User: The target is a bacterial methyltransferase type 11 domain-containing protein: MSHLDAIRSDEGYAEILANWDQTFYARFTDALRPAKGGARVLDAGCGVGQVVARLASGGFEAHGVDVSGPNIDKARQFSDRCRLYDGRHLPYPDDYFASVGALNVLEHVEEPEDFILELARVTEPGGRVVISSPNFYRVLGFRDYHPRMRGLATKWRNWMRLRDKRRQMKNDPASVRFDRMTPIVKEPFTPDDDAIVATNPLEMKFFLERTGCIVETVSCTDRYVAAPVDFLLNATPLRYLMFNAFLVARKKER

The starting binder is a nanobody: QVQLQESGGGLVQPGGSLRLSCAASGRINSRAALSWFRQAPGKEREFVATAIWSSDITFYADSVQGRFTVSRDNAKNTVYLQMNSLKPEDTAVYYCAITNYYSGGTYERYWGQGTQVTVSS

Where do they meet?

Expert: The site includes the target's helical residues Asp114, Leu117, Lys170, Asn171, Pro173 to Ser175, Phe206 and Glu209 to Thr211, plus loop residues such as Glu111, Asp172 and Arg177. The nanobody, numbered sequentially rather than by an antibody scheme, engages it with all three CDR loops and part of its framework. Every structure and outcome here is a computed prediction, with no assay behind it.

User: What do the binder edits Tyr101Glu and Gly105Leu do in the first round?

Expert: Predicted affinity is lower. In CDR3, Tyr101 lies against the target's Ala174 and Arg177 and hydrogen-bonds to the Ala174 backbone. Glu101 only grazes Arg177, despite their opposite charges, and Leu105 finds no lasting partner. Losing the tyrosine's contacts may be the cost, but either edit could contribute.

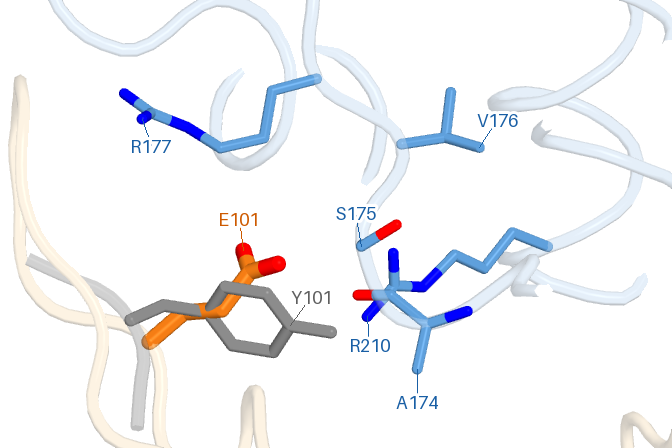
Tyr101Glu near the target's Ala174 and Arg177, with the old side chain gray, the new one orange and target residues blue. Only one of the repeated predictions is pictured each time, with dashes for its possible hydrogen bonds; the text counts only contacts that most of the models share.

User: What about Ser35Gly in CDR1 with Ile52Thr in CDR2?

Expert: Computed binding goes down sharply, and no reliable pose emerges. Ser35 only brushes the target's Ala174, and Ile52 its Arg210, so direct contacts explain little. These side chains might instead support the binder's own shape.

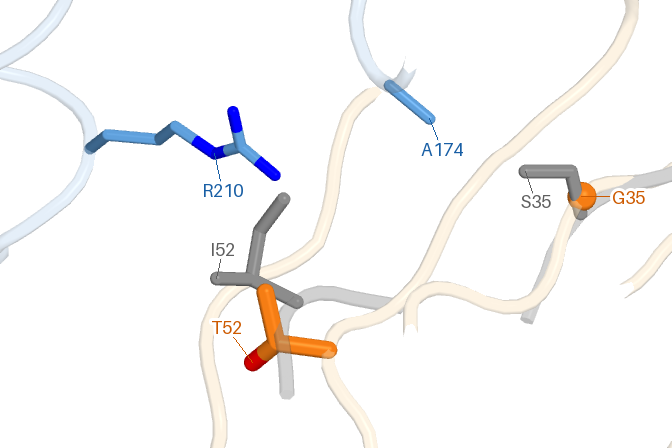
Ser35Gly and Ile52Thr laid onto the earlier pose, beside the target's Ala174 and Arg210.

User: And Tyr101Pro by itself?

Expert: The predicted effect is negative. Proline has no hydroxyl or backbone NH to donate a hydrogen bond, and the contacts with the target's Ala174 and Arg177 give way to a faint touch on Asp114. The binder's Asp62 gains a salt bridge to the target's Lys170, apparently without making up the difference.

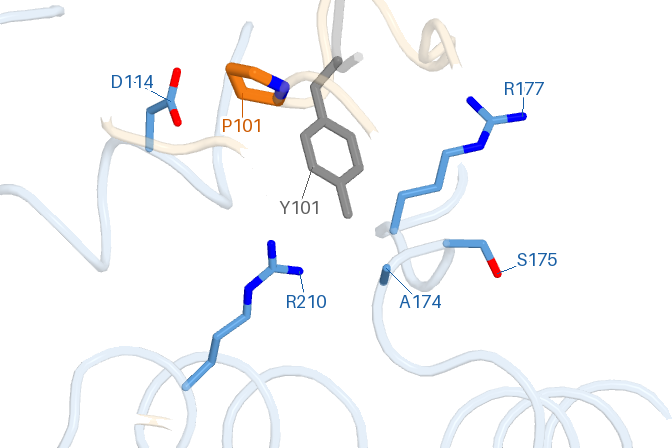
Tyr101Pro with the target's Asp114, Ala174 and Arg177.

User: How does Ile57Asn in CDR2 fare?

Expert: Predicted affinity is essentially unchanged. Ile57 rests on the target's Thr211 and Gly212, whereas Asn57 leans on Arg210 and hydrogen-bonds to the backbone of Glu209 and Arg210. Polar contacts seem to replace nonpolar ones in an even trade, and the starting design remains the current lead.

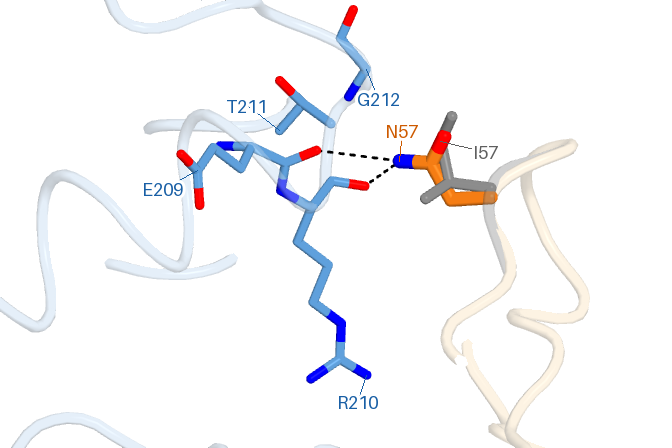
Ile57Asn beside the target's Glu209 to Gly212.

User: What happens with Ser103Tyr and Gly104Tyr in CDR3?

Expert: The variant is predicted to bind far more weakly, and its placement is uncertain. In the current lead, Ser103 skims the target's Glu111, while Gly104 hydrogen-bonds to it through the backbone. Large rings could crowd that close approach.

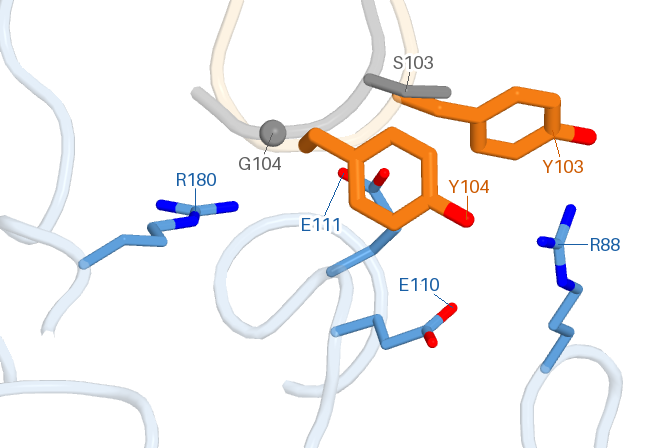
Ser103Tyr and Gly104Tyr near the target's Glu110, Glu111 and Arg180.

User: What does Tyr101Arg do alone?

Expert: Computed binding drops steeply, with no trustworthy pose. The edit removes the ring lying on the target's Ala174 and Arg177 and would put a positive charge near that arginine. Repulsion is plausible, though no new contacts can be read to check it.

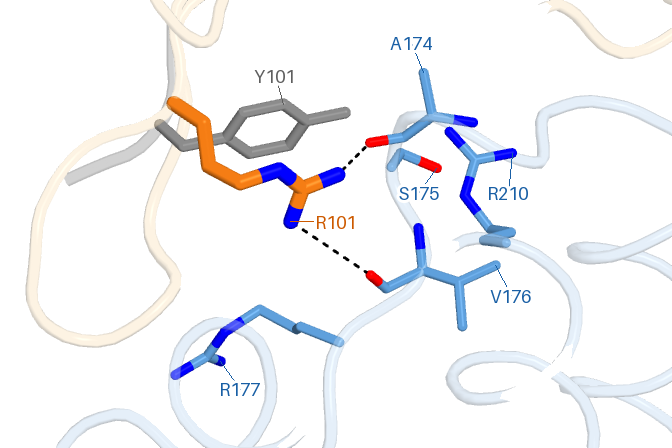
Tyr101Arg with the target's Ala174, Ser175 and Arg177.

User: And Gly104Ser together with Tyr107Glu?

Expert: Predicted affinity is much lower. Ser104 loses the backbone hydrogen bond to the target's Glu111. Glu107, also in CDR3, gives up the tyrosine's packing on the target's Ser175 and forms a salt bridge with Arg177. A new charge pair is evidently no guarantee of a gain, although the two edits cannot be judged separately.

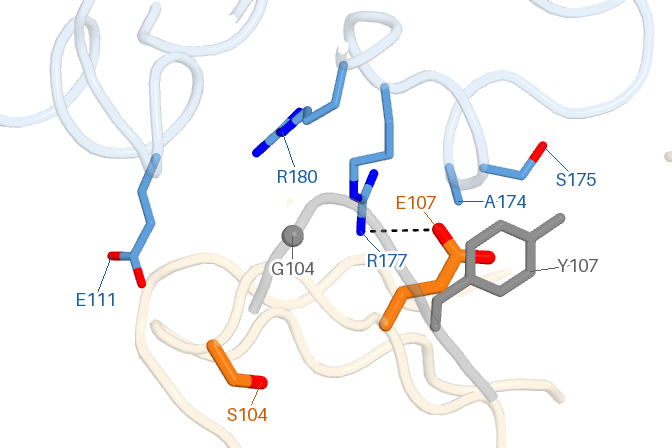
Gly104Ser and Tyr107Glu with the target's Glu111, Ser175 and Arg177.

User: What comes of Ser54Met with Gly104Lys?

Expert: The predicted effect is strongly negative, and the binder has no dependable pose. Ser54 in CDR2 has no stable target contact to lose. Lysine might seem suited to the target's acidic Glu111, but the existing bond uses the backbone of Gly104, and glycine can adopt bends that other residues resist.

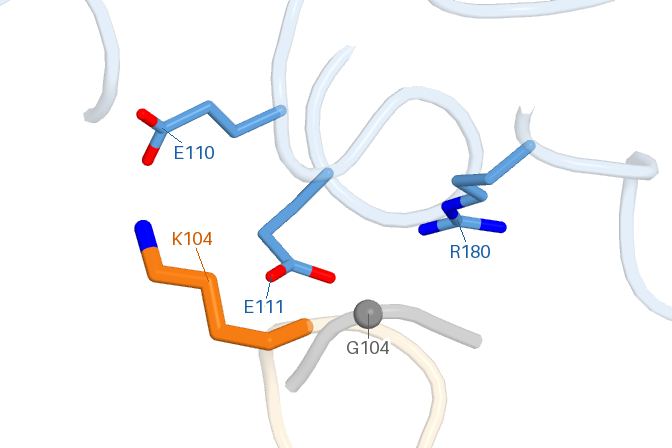
Gly104Lys laid onto the earlier pose, near the target's Glu110, Glu111 and Arg180.

User: How about Tyr101Ser and Thr106Lys, both in CDR3?

Expert: This pair is predicted to bind more tightly and becomes the current lead. Ser101 hydrogen-bonds to the target's Arg177, which Lys106 touches lightly where threonine had no steady contact. The binder's Ala33 and Thr99 now pack against the target's Ala174, perhaps using room the tyrosine vacates. The binder's Phe59 moves from the target's Arg210 to Phe206, and its Phe37 leaves Asp172. The Ala33 and Phe59 changes also occur with Glu101 and Pro101, so they are not sufficient for the gain.

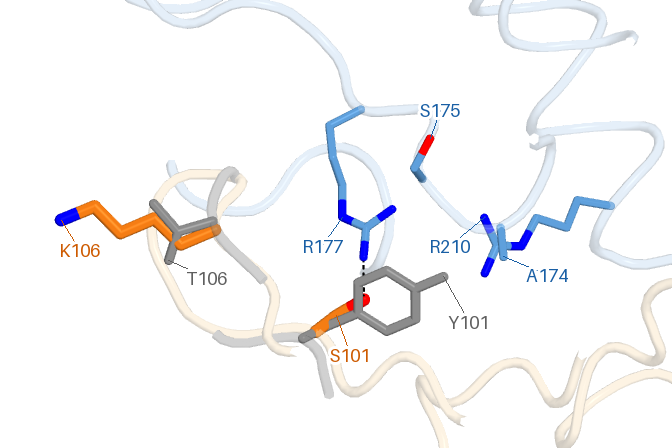
Tyr101Ser and Thr106Lys near the target's Ala174, Ser175 and Arg177.

User: On that design, what do Gly104Tyr and Gly105Met do?

Expert: Computed binding falls a long way, and the pose is unresolved. Gly104 bonds to the target's Glu111, and Gly105 sits lightly against Glu111, Arg177 and Arg180. Bulky side chains probably fit this stretch of CDR3 poorly.

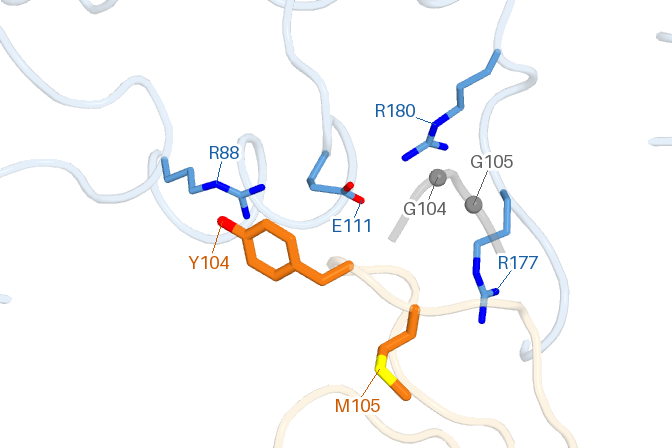
Gly104Tyr and Gly105Met laid onto the earlier pose, near the target's Glu111, Arg177 and Arg180.

User: What is the effect of Ile57Val?

Expert: Predicted affinity is higher, and the edit joins the current lead. At this stage Ile57 contacts the target's Arg210 and Gly212, while valine, one carbon smaller, keeps only Arg210. It may sit more comfortably at this helix end, but the contacts alone do not explain the gain.

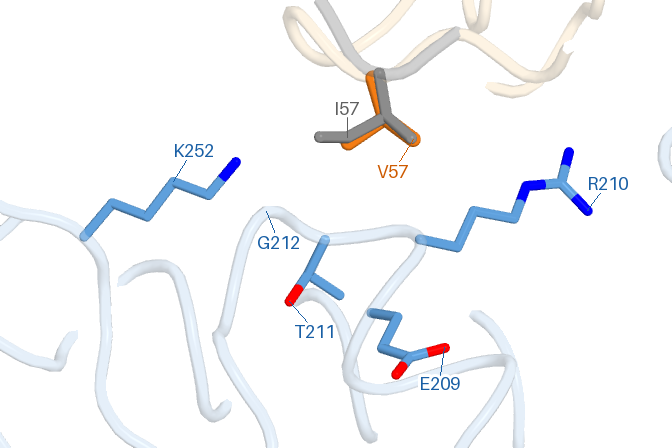
Ile57Val beside the target's Glu209 to Gly212.

User: What if Lys106Thr restores the original residue there?

Expert: The design is predicted to bind more weakly, so lysine stays. This isolates position 106 and suggests that the earlier gain was not due to Ser101 alone. Both lysine and threonine just brush the target's Arg177, leaving the reason unclear.

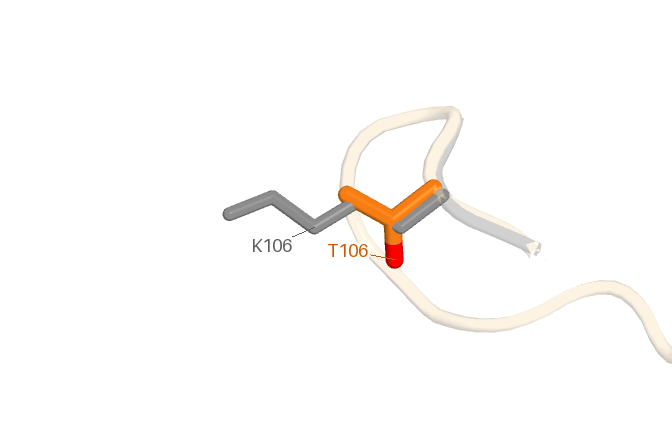
Lys106Thr, with no target residue close enough to be drawn.

User: And Ile52Val with Val57Ile?

Expert: The predicted effect is large and negative. Both CDR2 positions still lie against the target's Arg210, and Ile57 regains Gly212, but the binder's Thr99 loses the target's Ala174. Undoing the favorable valine at 57 probably accounts for part of the loss, and shortening Ile52 may add to it.

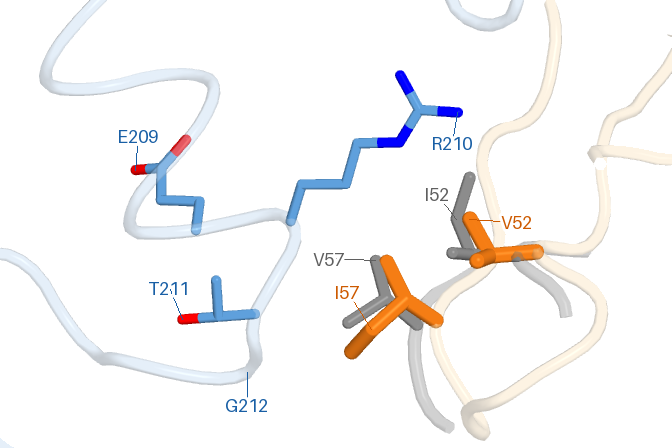
Ile52Val and Val57Ile beside the target's Glu209 to Gly212.

User: What do Ser55Asn in CDR2 and Tyr102Val in CDR3 bring?

Expert: Computed binding goes up, and both edits enter the current lead. Asn55 keeps serine's hydrogen bond to the backbone of the target's Arg210, while Val102 drops the tyrosine's marginal contact with Glu111. Elsewhere, the binder's Arg31 gains packing on the target's Leu117, and its Tyr107 loses packing on Arg177. A small resettling of the loops may be responsible, and neither edit can take the credit alone.

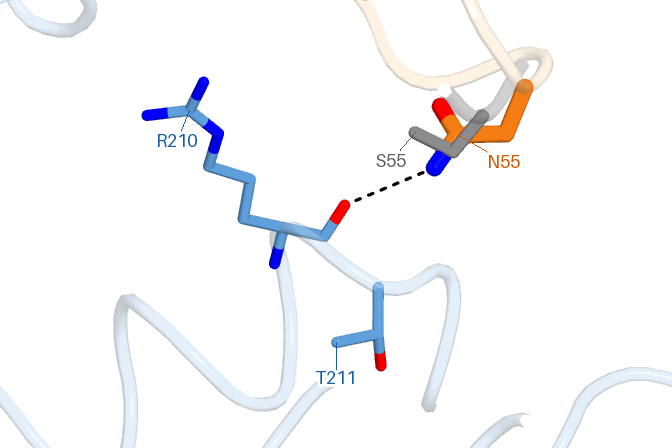
Ser55Asn next to the target's Arg210 and Thr211.

User: How about Arg31Ile in CDR1 with Asn100Gln in CDR3?

Expert: Predicted affinity holds about level, and the current lead is retained. Arg31 forms a salt bridge with the target's Asp114 and rests on Leu117, whereas Ile31 makes no lasting contact. Gln100 grazes the target's Arg177, as asparagine does. The salt bridge may be worth less than it looks, unless the glutamine compensates for it.

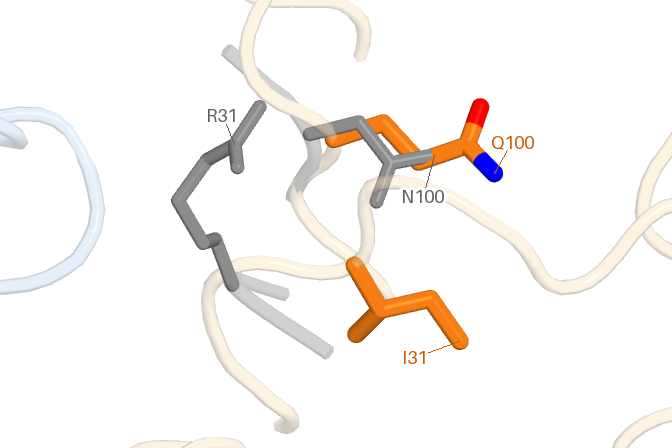
Arg31Ile and Asn100Gln, with the old binder laid onto the new pose and no target residue close enough to be drawn.

User: And Phe59Tyr in CDR2 with Gly105Arg?

Expert: The variant is predicted to bind much more weakly. Tyr59 keeps phenylalanine's contacts with the target's Pro173 and Phe206, and Arg105 presses against the target's Arg180. A hydroxyl on a nonpolar patch could be costly, as could bringing positive charges together, but this round cannot tell them apart.

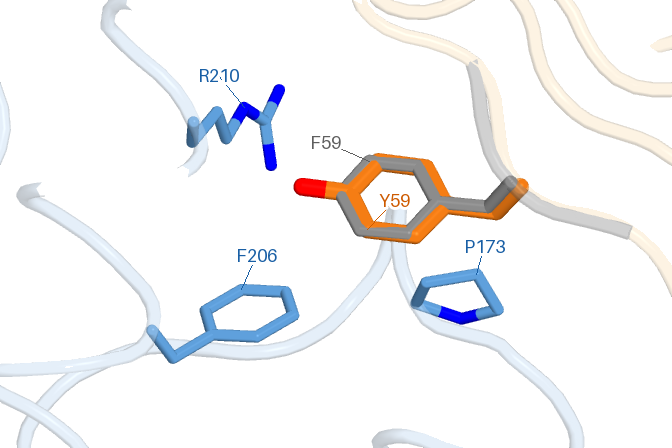
Phe59Tyr with the target's Pro173, Phe206 and Arg210.

User: Which design comes out best overall?

Expert: The one carrying Ser55Asn, Ile57Val, Tyr101Ser, Tyr102Val and Thr106Lys. Its modelled interface is confident, and it is predicted to bind far more tightly than the start. Its sequence is: QVQLQESGGGLVQPGGSLRLSCAASGRINSRAALSWFRQAPGKEREFVATAIWSNDVTFYADSVQGRFTVSRDNAKNTVYLQMNSLKPEDTAVYYCAITNSVSGGKYERYWGQGTQVTVSS

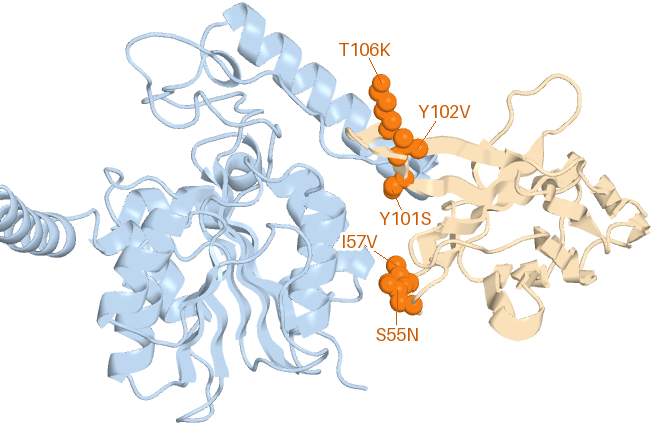
The whole final complex, with the target pale blue, the binder pale orange and side chains that differ from the start as orange spheres.

User: So what does this target want from a binder?

Expert: The predictions favor a close fit around the target's Asn171 to Arg177. In the final model, the binder's aromatic Phe37, Phe47, Phe59 and Tyr107 cover Asp172, Asn171, Pro173 and Ser175, with Phe59 also reaching Phe206. Its small Ala33 and Thr99 meet Ala174. Its Arg109 and Asp62 pair with the target's Asp172 and Lys170, though neither is tested by an edit. The binder's Arg31 pairs with the target's Asp114 but appears more dispensable.

Around the target's Arg210, the predictions favor compact nonpolar side chains, Ile52 and Val57, with a polar residue at 55 bonding to the backbone. In CDR3, they favor a small hydrogen-bonding serine at 101, facing the target's Arg177, combined with lysine at 106.

They argue against glutamate, proline or arginine at binder position 101, and against shrinking Ile52 or replacing Gly104 and Gly105. The evidence for those last three positions comes only from paired edits. Still, every variant that replaces Gly104, whose backbone meets the target's Glu111, has much lower predicted affinity.